Shaping a nanobody against a Flavobacterium HPt domain

The target is an HPt domain-containing protein from Flavobacterium, and the sequence used here may be just one domain of it: MEKPNIEYINKLSRNEEVIKQKFIAVLKFELPIEVDAYYVSLHLKKWPQTMECIHKLKHKIAILGLENSYHLADEYEKSDPGSRKDLQLAFEKTLTLMLHFVNGI

The binder is a nanobody of 118 residues, which starts as: QVQLVESGGGLVQAGGSLRLSCAASRSNSIVILMGWYRQAPGKQRELVADIYRYGRINYADSVKGRFTIARDNAKNTAYLQMNSLKPEDTAVYYCNALIRTGGYVDLWGQGTQVTVSS

The site on the target is a helical stretch bearing P32, V35, D36, Y39, V40, H43 and L44, with K46 in the adjoining loop. Residues are numbered sequentially along each chain, not by an antibody scheme. All structures and binding outcomes here are predictions from a modelled interface, not measurements. Each design applies one or more swaps to the running best nanobody, in or around its binding loops CDR1, CDR2 and CDR3.

Is L33V, in CDR1, enhancing, neutral or detrimental for affinity? Detrimental, by prediction, so the starting design remains the running best. Valine is shorter than leucine, but neither version settles into a credible position on the target, leaving no contacts to explain the difference.

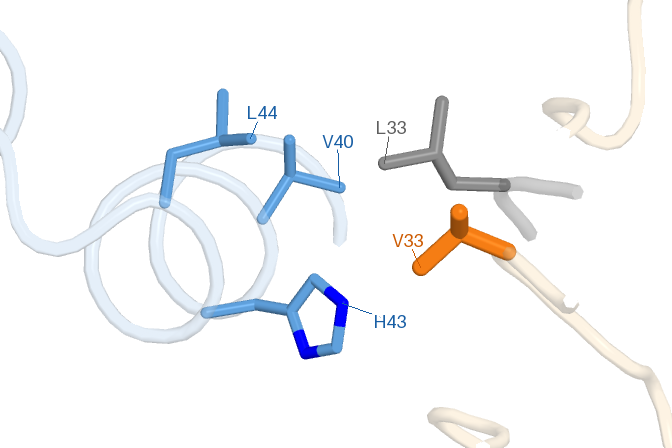
L33V is shown with target V40, H43 and L44, with the old side chain gray, the new one orange and the target's residues blue. Throughout, dashed lines are the polar contacts of just the one model drawn; the text counts only contacts that most of the models share.

Is D50A/D106E a good idea or a bad idea for binding? A good idea: predicted affinity rises, and this becomes the running best. The nanobody now has a definite placement. Its E106, in CDR3, lies against target H43 and hydrogen bonds to it, while its A50, in CDR2, grazes target L44. Glutamate reaches farther than aspartate, and alanine removes a charge beside a greasy leucine, so either swap could be helping.

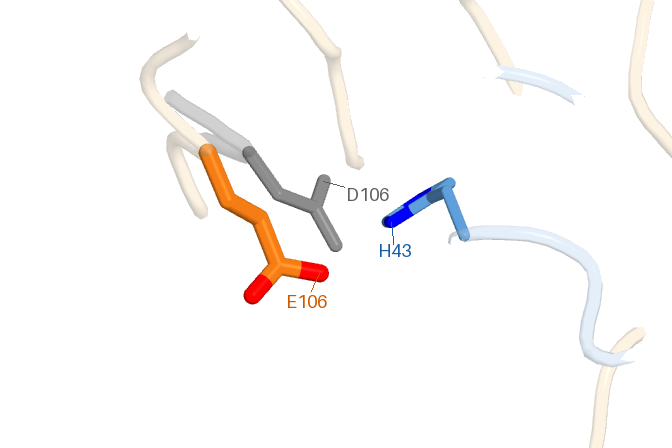
D106E is shown with target H43.

Suppose someone says A50V/N58S would impair recognition of the target. Is that true? True, the model expects poorer recognition, and both swaps are dropped. Beforehand, binder A50 brushes target L44, and binder N58 brushes L44 and K46. Afterwards, no reliable placement remains. Valine may crowd a small space, or serine may be too short to reach the target.

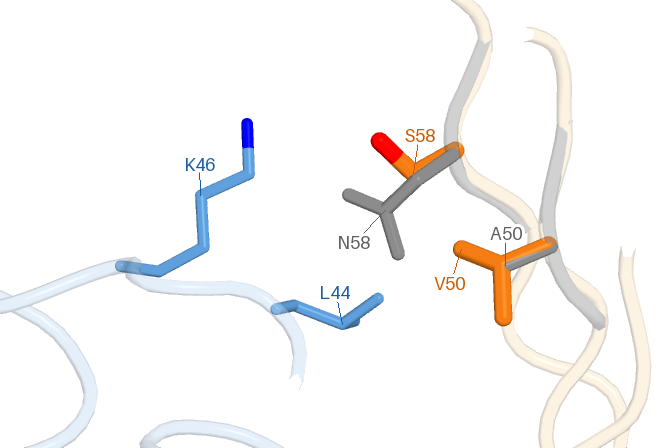
N58S and A50V are laid onto the earlier design's pose, beside target L44 and K46.

Given I32L/V105H, would the binder hold the target more firmly? Yes, more firmly in the model, and both swaps are carried forward. In CDR1, L32 rests against target D36 and V40 just as isoleucine does, while binder position 105, in CDR3, makes no lasting contact either way. Binder Y52 even loses a hydrogen bond to the backbone of target A37. Leucine's branching may fit better, but the contacts do not explain the gain.

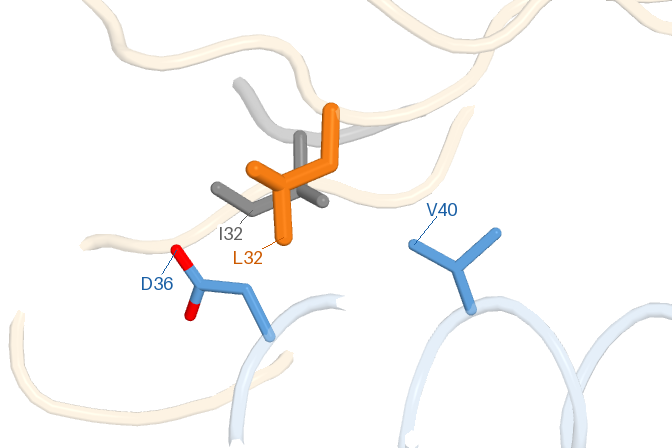
I32L is shown with target D36 and V40.

Will the target be bound less tightly after L32I/L98E? Yes, far less tightly by prediction, so the running best stands. Binder L32 sits against target D36 and V40, and L98, in CDR3, against target V40 and H43. With the swaps, the whole arrangement becomes uncertain. Burying a charged glutamate against valine is the likelier cost, since an earlier design docks with I32, though the two swaps are not separated here.

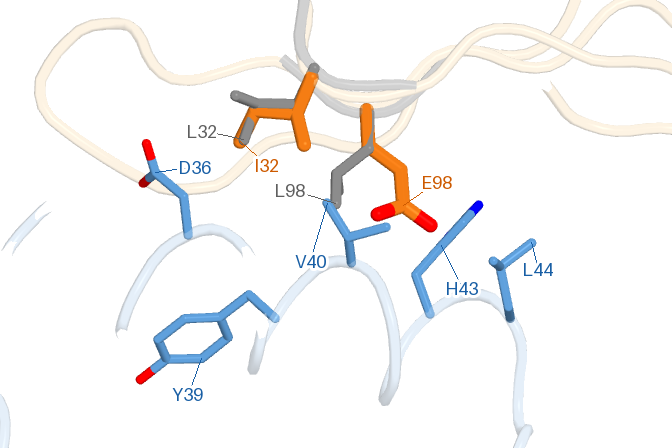
L98E and L32I are laid onto the earlier design's pose, beside target D36, Y39, V40, H43 and L44.

How would you class Y52H/L98R: enhancing, neutral or detrimental? Strongly detrimental to predicted affinity, and neither swap is kept. Binder Y52, in CDR2, leans on target V40, and binder L98 on V40 and H43, whereas the variant finds no convincing seat. Designs with either charge at binder position 98 have now fared badly, which suggests that it needs a nonpolar side chain, although the histidine may share the blame.

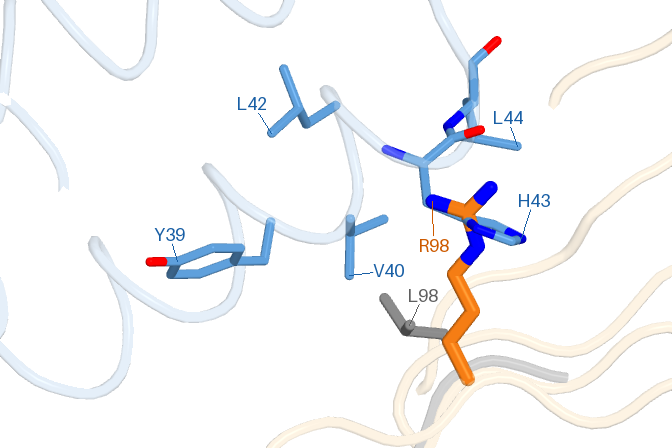
L98R is laid onto the earlier design's pose, beside target Y39, V40, L42, H43 and L44.

What about I30T/L33V/R56K, good or bad for binding? Good: computed affinity rises, giving a new running best. Binder V33 keeps leucine's contacts with target V40 and H43 but gives up L44. Binder Y52 now meets target L44, and binder L98 gains target Y39. In CDR1, position 30 has no steady contact before or after, and in CDR2, K56 loses arginine's faint touch on target Q49.

A smaller residue at binder position 33 may let its neighbours settle closer. Yet L33V alone is unfavourable in the starting design, so either its effect depends on its surroundings or the other swaps supply the gain.

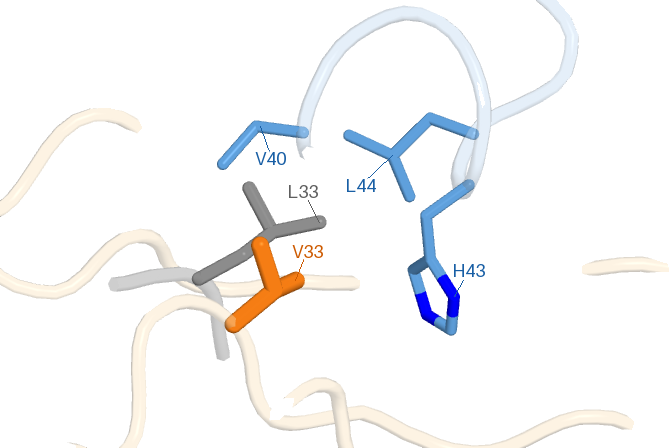
L33V is shown with target V40, H43 and L44.

True or false: Y52F/Y104F would impair recognition? True, and the predicted loss is large, so both tyrosines stay. Binder Y52 lies against target V40 and L44, while Y104, in CDR3, covers target V35, D36 and Y39 and hydrogen bonds to D36. Each swap removes only a hydroxyl, yet the nanobody can no longer be placed with confidence. Losing the bond to target D36 is a plausible cause.

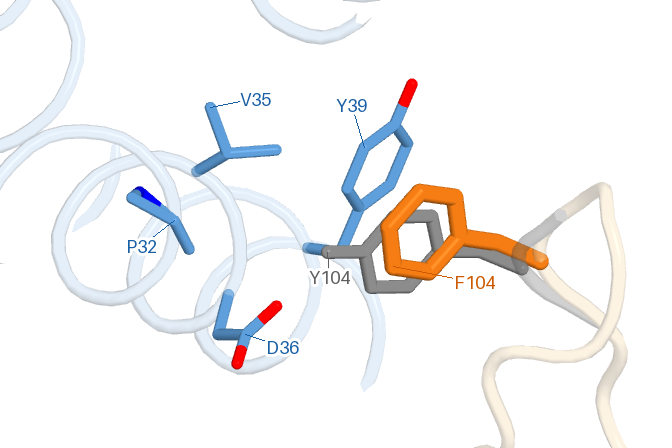
Y104F is shown with target P32, V35, D36 and Y39.

If the binder carried L32I/Y104K, would its grip be firmer? No, the modelled grip is much weaker, and the design is set aside. Binder L32 and Y104 both press on target D36, with the tyrosine also spanning V35 and Y39, and the variant has no dependable binding position. Lysine could in principle pair with an aspartate, but it probably cannot replace the broad face of a ring. The isoleucine may cost something too.

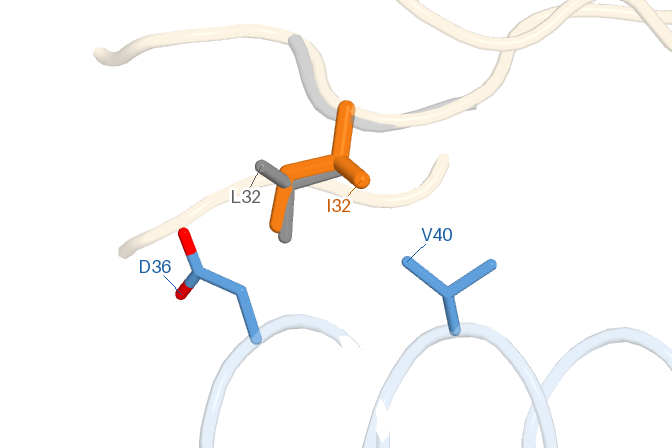
L32I is laid onto the earlier design's pose, beside target D36 and V40.

Does Y52T leave the target less tightly bound? No, it is predicted to be bound more tightly, and T52 joins the running best. The binder's tyrosine rests on target V40 and L44, whereas threonine only skims V40. Less contact does not by itself explain a gain, but this lone swap shows that the model needs no ring here.

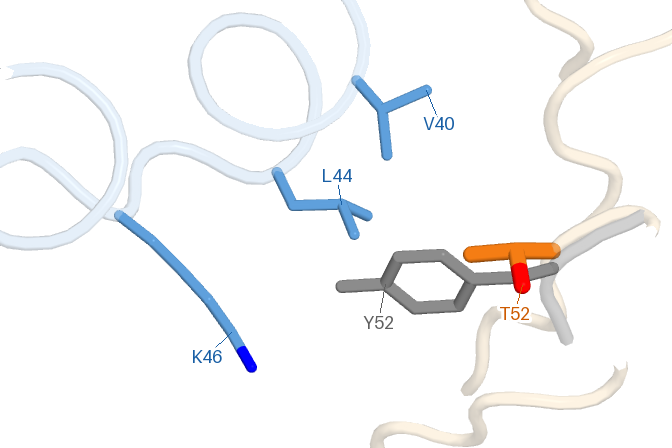
Y52T is shown with target V40, L44 and K46.

Would you call L98M/Y104F/E106G enhancing, neutral or detrimental? Severely detrimental in the prediction, so the running best is unchanged. The swaps disturb CDR3 where L98 meets target Y39, V40 and H43, where Y104 hydrogen bonds to target D36, and where E106 hydrogen bonds to target H43. No trustworthy complex emerges. Neither phenylalanine nor glycine can make those side-chain bonds, and methionine is floppier than leucine, so any of the three might contribute.

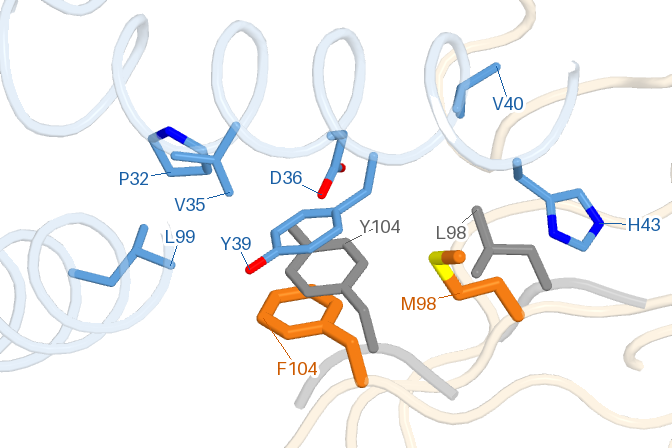
Y104F and L98M are shown with target residues including V35, D36, Y39, V40 and H43.

Is L98V/R100K a good move or a bad one? A bad one: expected binding drops sharply, and the swaps are discarded. In CDR3, R100 lies against target D36 and forms a salt bridge with it, while L98 meets target Y39, V40 and H43. The variant's placement is unresolved. Both swaps look conservative, but valine has less reach than leucine, and lysine keeps the charge without arginine's flat, hydrogen-bonding head. Shape may matter here as much as chemical class.

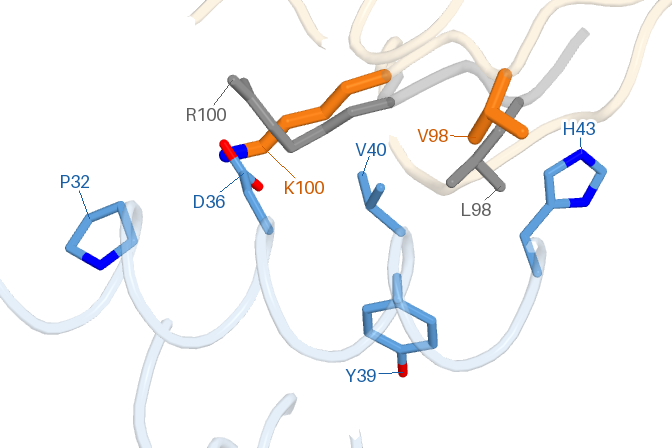
L98V and R100K are shown with target P32, D36, Y39, V40 and H43.

Is it true that Y54G/A97Y/T101R would impair recognition? Not true; recognition is predicted to improve, and all three swaps enter the running best. Binder positions 54, in CDR2, and 101, in CDR3, have no persistent target contact before or after, and binder Y97 loses alanine's slight brush with target H43. The contacts offer no explanation, although an indirect effect on loop shape is possible.

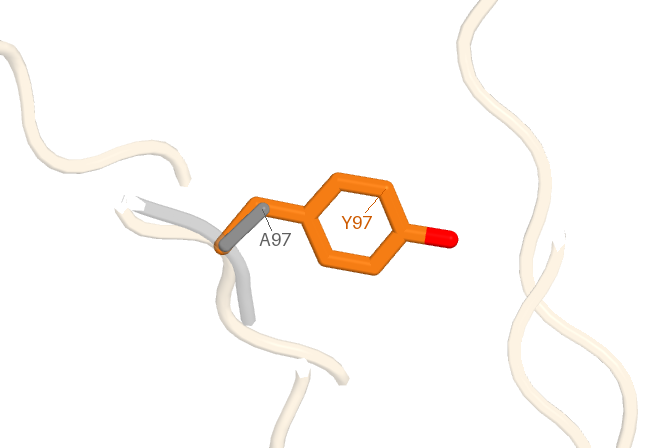
A97Y is shown with no target residue close enough to be drawn.

Would A50H/R100H/Y104F make the binder hold on more firmly? No, far less firmly as modelled, and none of the swaps is retained. The running best has its small A50 beside target L44, and both its R100 and Y104 bonded to target D36. The variant lacks any clear docking position. A shorter, mostly uncharged histidine and a ring without its hydroxyl would probably give up both bonds, while histidine at binder position 50 may add crowding.

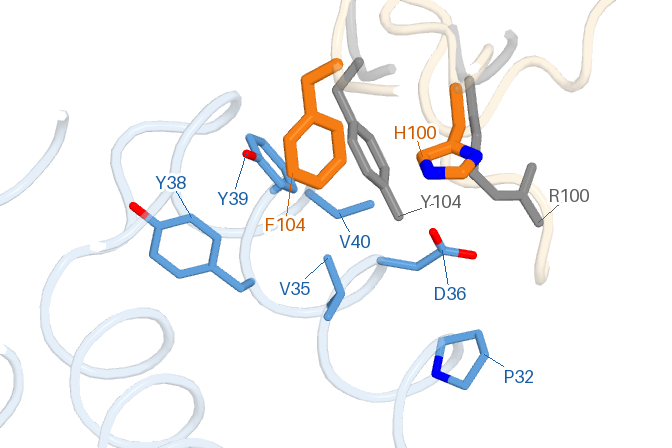
Y104F and R100H are laid onto the earlier design's pose, beside target residues including P32, V35, D36 and Y39.

Will binding be looser after R100W/Y104V? Yes, it is predicted to be much looser, and the running best stays. Tryptophan cannot reproduce binder R100's salt bridge to target D36, and valine has neither binder Y104's hydroxyl nor its breadth across target V35 and Y39. The model finds no secure arrangement, suggesting that greasy side chains alone do not satisfy this acidic end of the site.

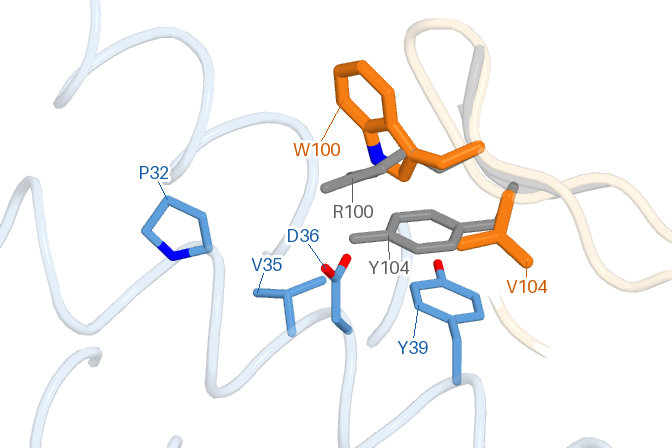
Y104V and R100W are laid onto the earlier design's pose, beside target P32, V35, D36 and Y39.

Does L32F enhance affinity, leave it alone or harm it? It harms predicted affinity greatly, so leucine stays. Binder L32 fits against target D36 and V40, but with phenylalanine the nanobody has no well-defined position. This swap comes alone, so the effect is its own. Since leucine and isoleucine can both be accommodated here, the larger, rigid ring is probably too bulky.

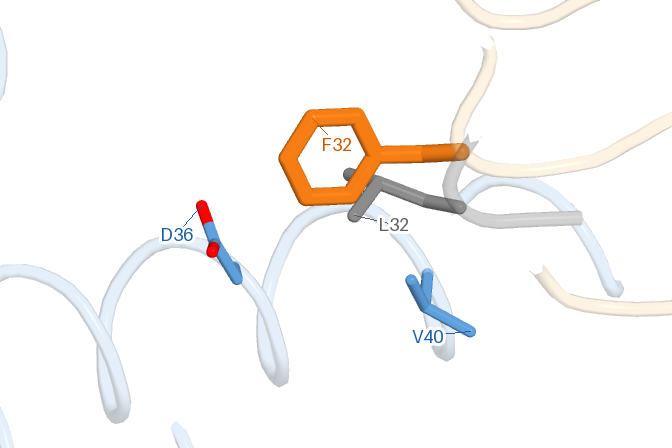
L32F is shown with target D36 and V40.

And L98V/Y104W, good idea or bad? Bad: computed binding falls steeply, and the design is not kept. Binder L98 and Y104 together cover target V35, D36, Y39, V40 and H43, and replacing them leaves the docking in doubt. Valine may fall short of the helix, while tryptophan, though aromatic, is larger than tyrosine and holds its hydrogen-bond donor in a different place.

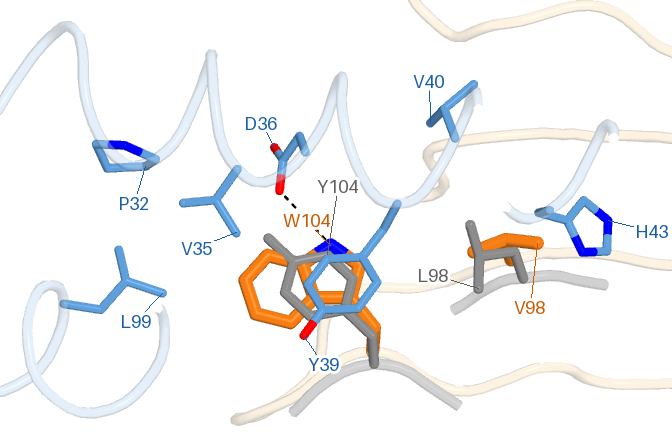
Y104W and L98V are shown with target residues including V35, D36, Y39, V40 and H43.

Would it be fair to say that N58D/E106P impairs recognition? No, predicted recognition stays about the same, and the running best is not replaced. Binder N58's hydrogen bond to target K46 becomes a salt bridge with D58, but binder K56 now lies near that same lysine, bringing like charges together. Binder P106 only grazes target H43, where glutamate rests against it. These gains and losses may simply cancel.

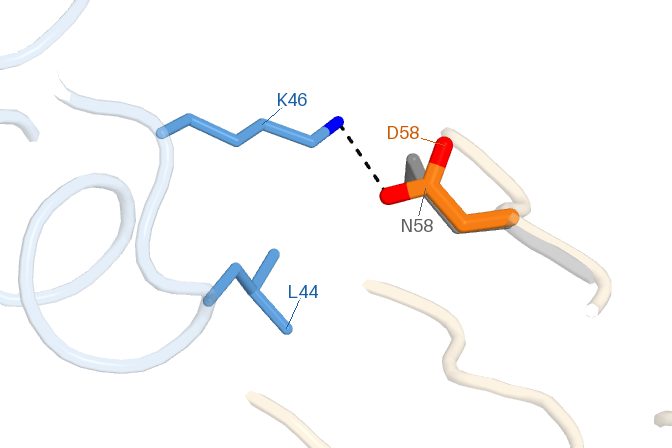
N58D is shown with target L44 and K46.

The overall best design carries I30T/I32L/L33V/D50A/Y52T/Y54G/R56K/A97Y/T101R/V105H/D106E. It has a confidently modelled interface and is predicted to bind far better than the start. Its sequence is: QVQLVESGGGLVQAGGSLRLSCAASRSNSTVLVMGWYRQAPGKQRELVAAITRGGKINYADSVKGRFTIARDNAKNTAYLQMNSLKPEDTAVYYCNYLIRRGGYHELWGQGTQVTVSS

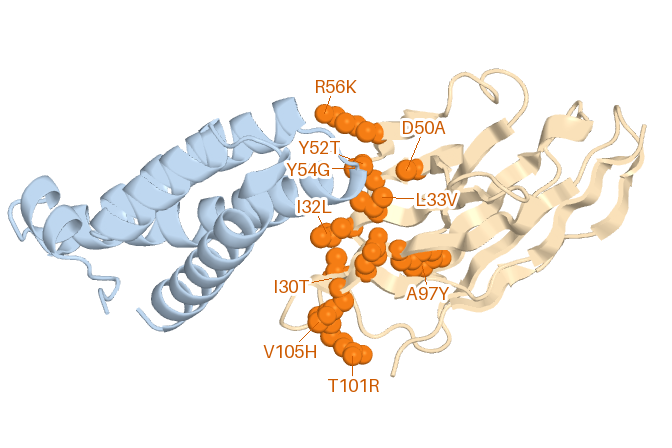
The whole final complex is shown with the target pale blue, the binder pale orange and the side chains that differ from the start as orange spheres.

What, then, does this target want from a binder? The predictions favor medium-sized nonpolar side chains around target V40, supplied by binder L32, V33 and L98. At target D36 they favor binder R100 for a salt bridge and Y104 for a hydrogen bond, with the tyrosine ring also covering target V35 and Y39. Toward the other end, target H43 has a hydrogen bond with binder N96 and packing from E106, whose own hydrogen bond is absent in the final model. Target K46 has a polar partner in binder N58.

The predictions also favor keeping binder positions 50 and 52 small, as alanine and threonine. They disfavor a bulky ring at binder position 32, a charged or shortened side chain at 98, and even close substitutes for R100 and Y104. The warning at 32 rests on a lone swap, while those at 98, 100 and 104 are inferred from swaps made in combination.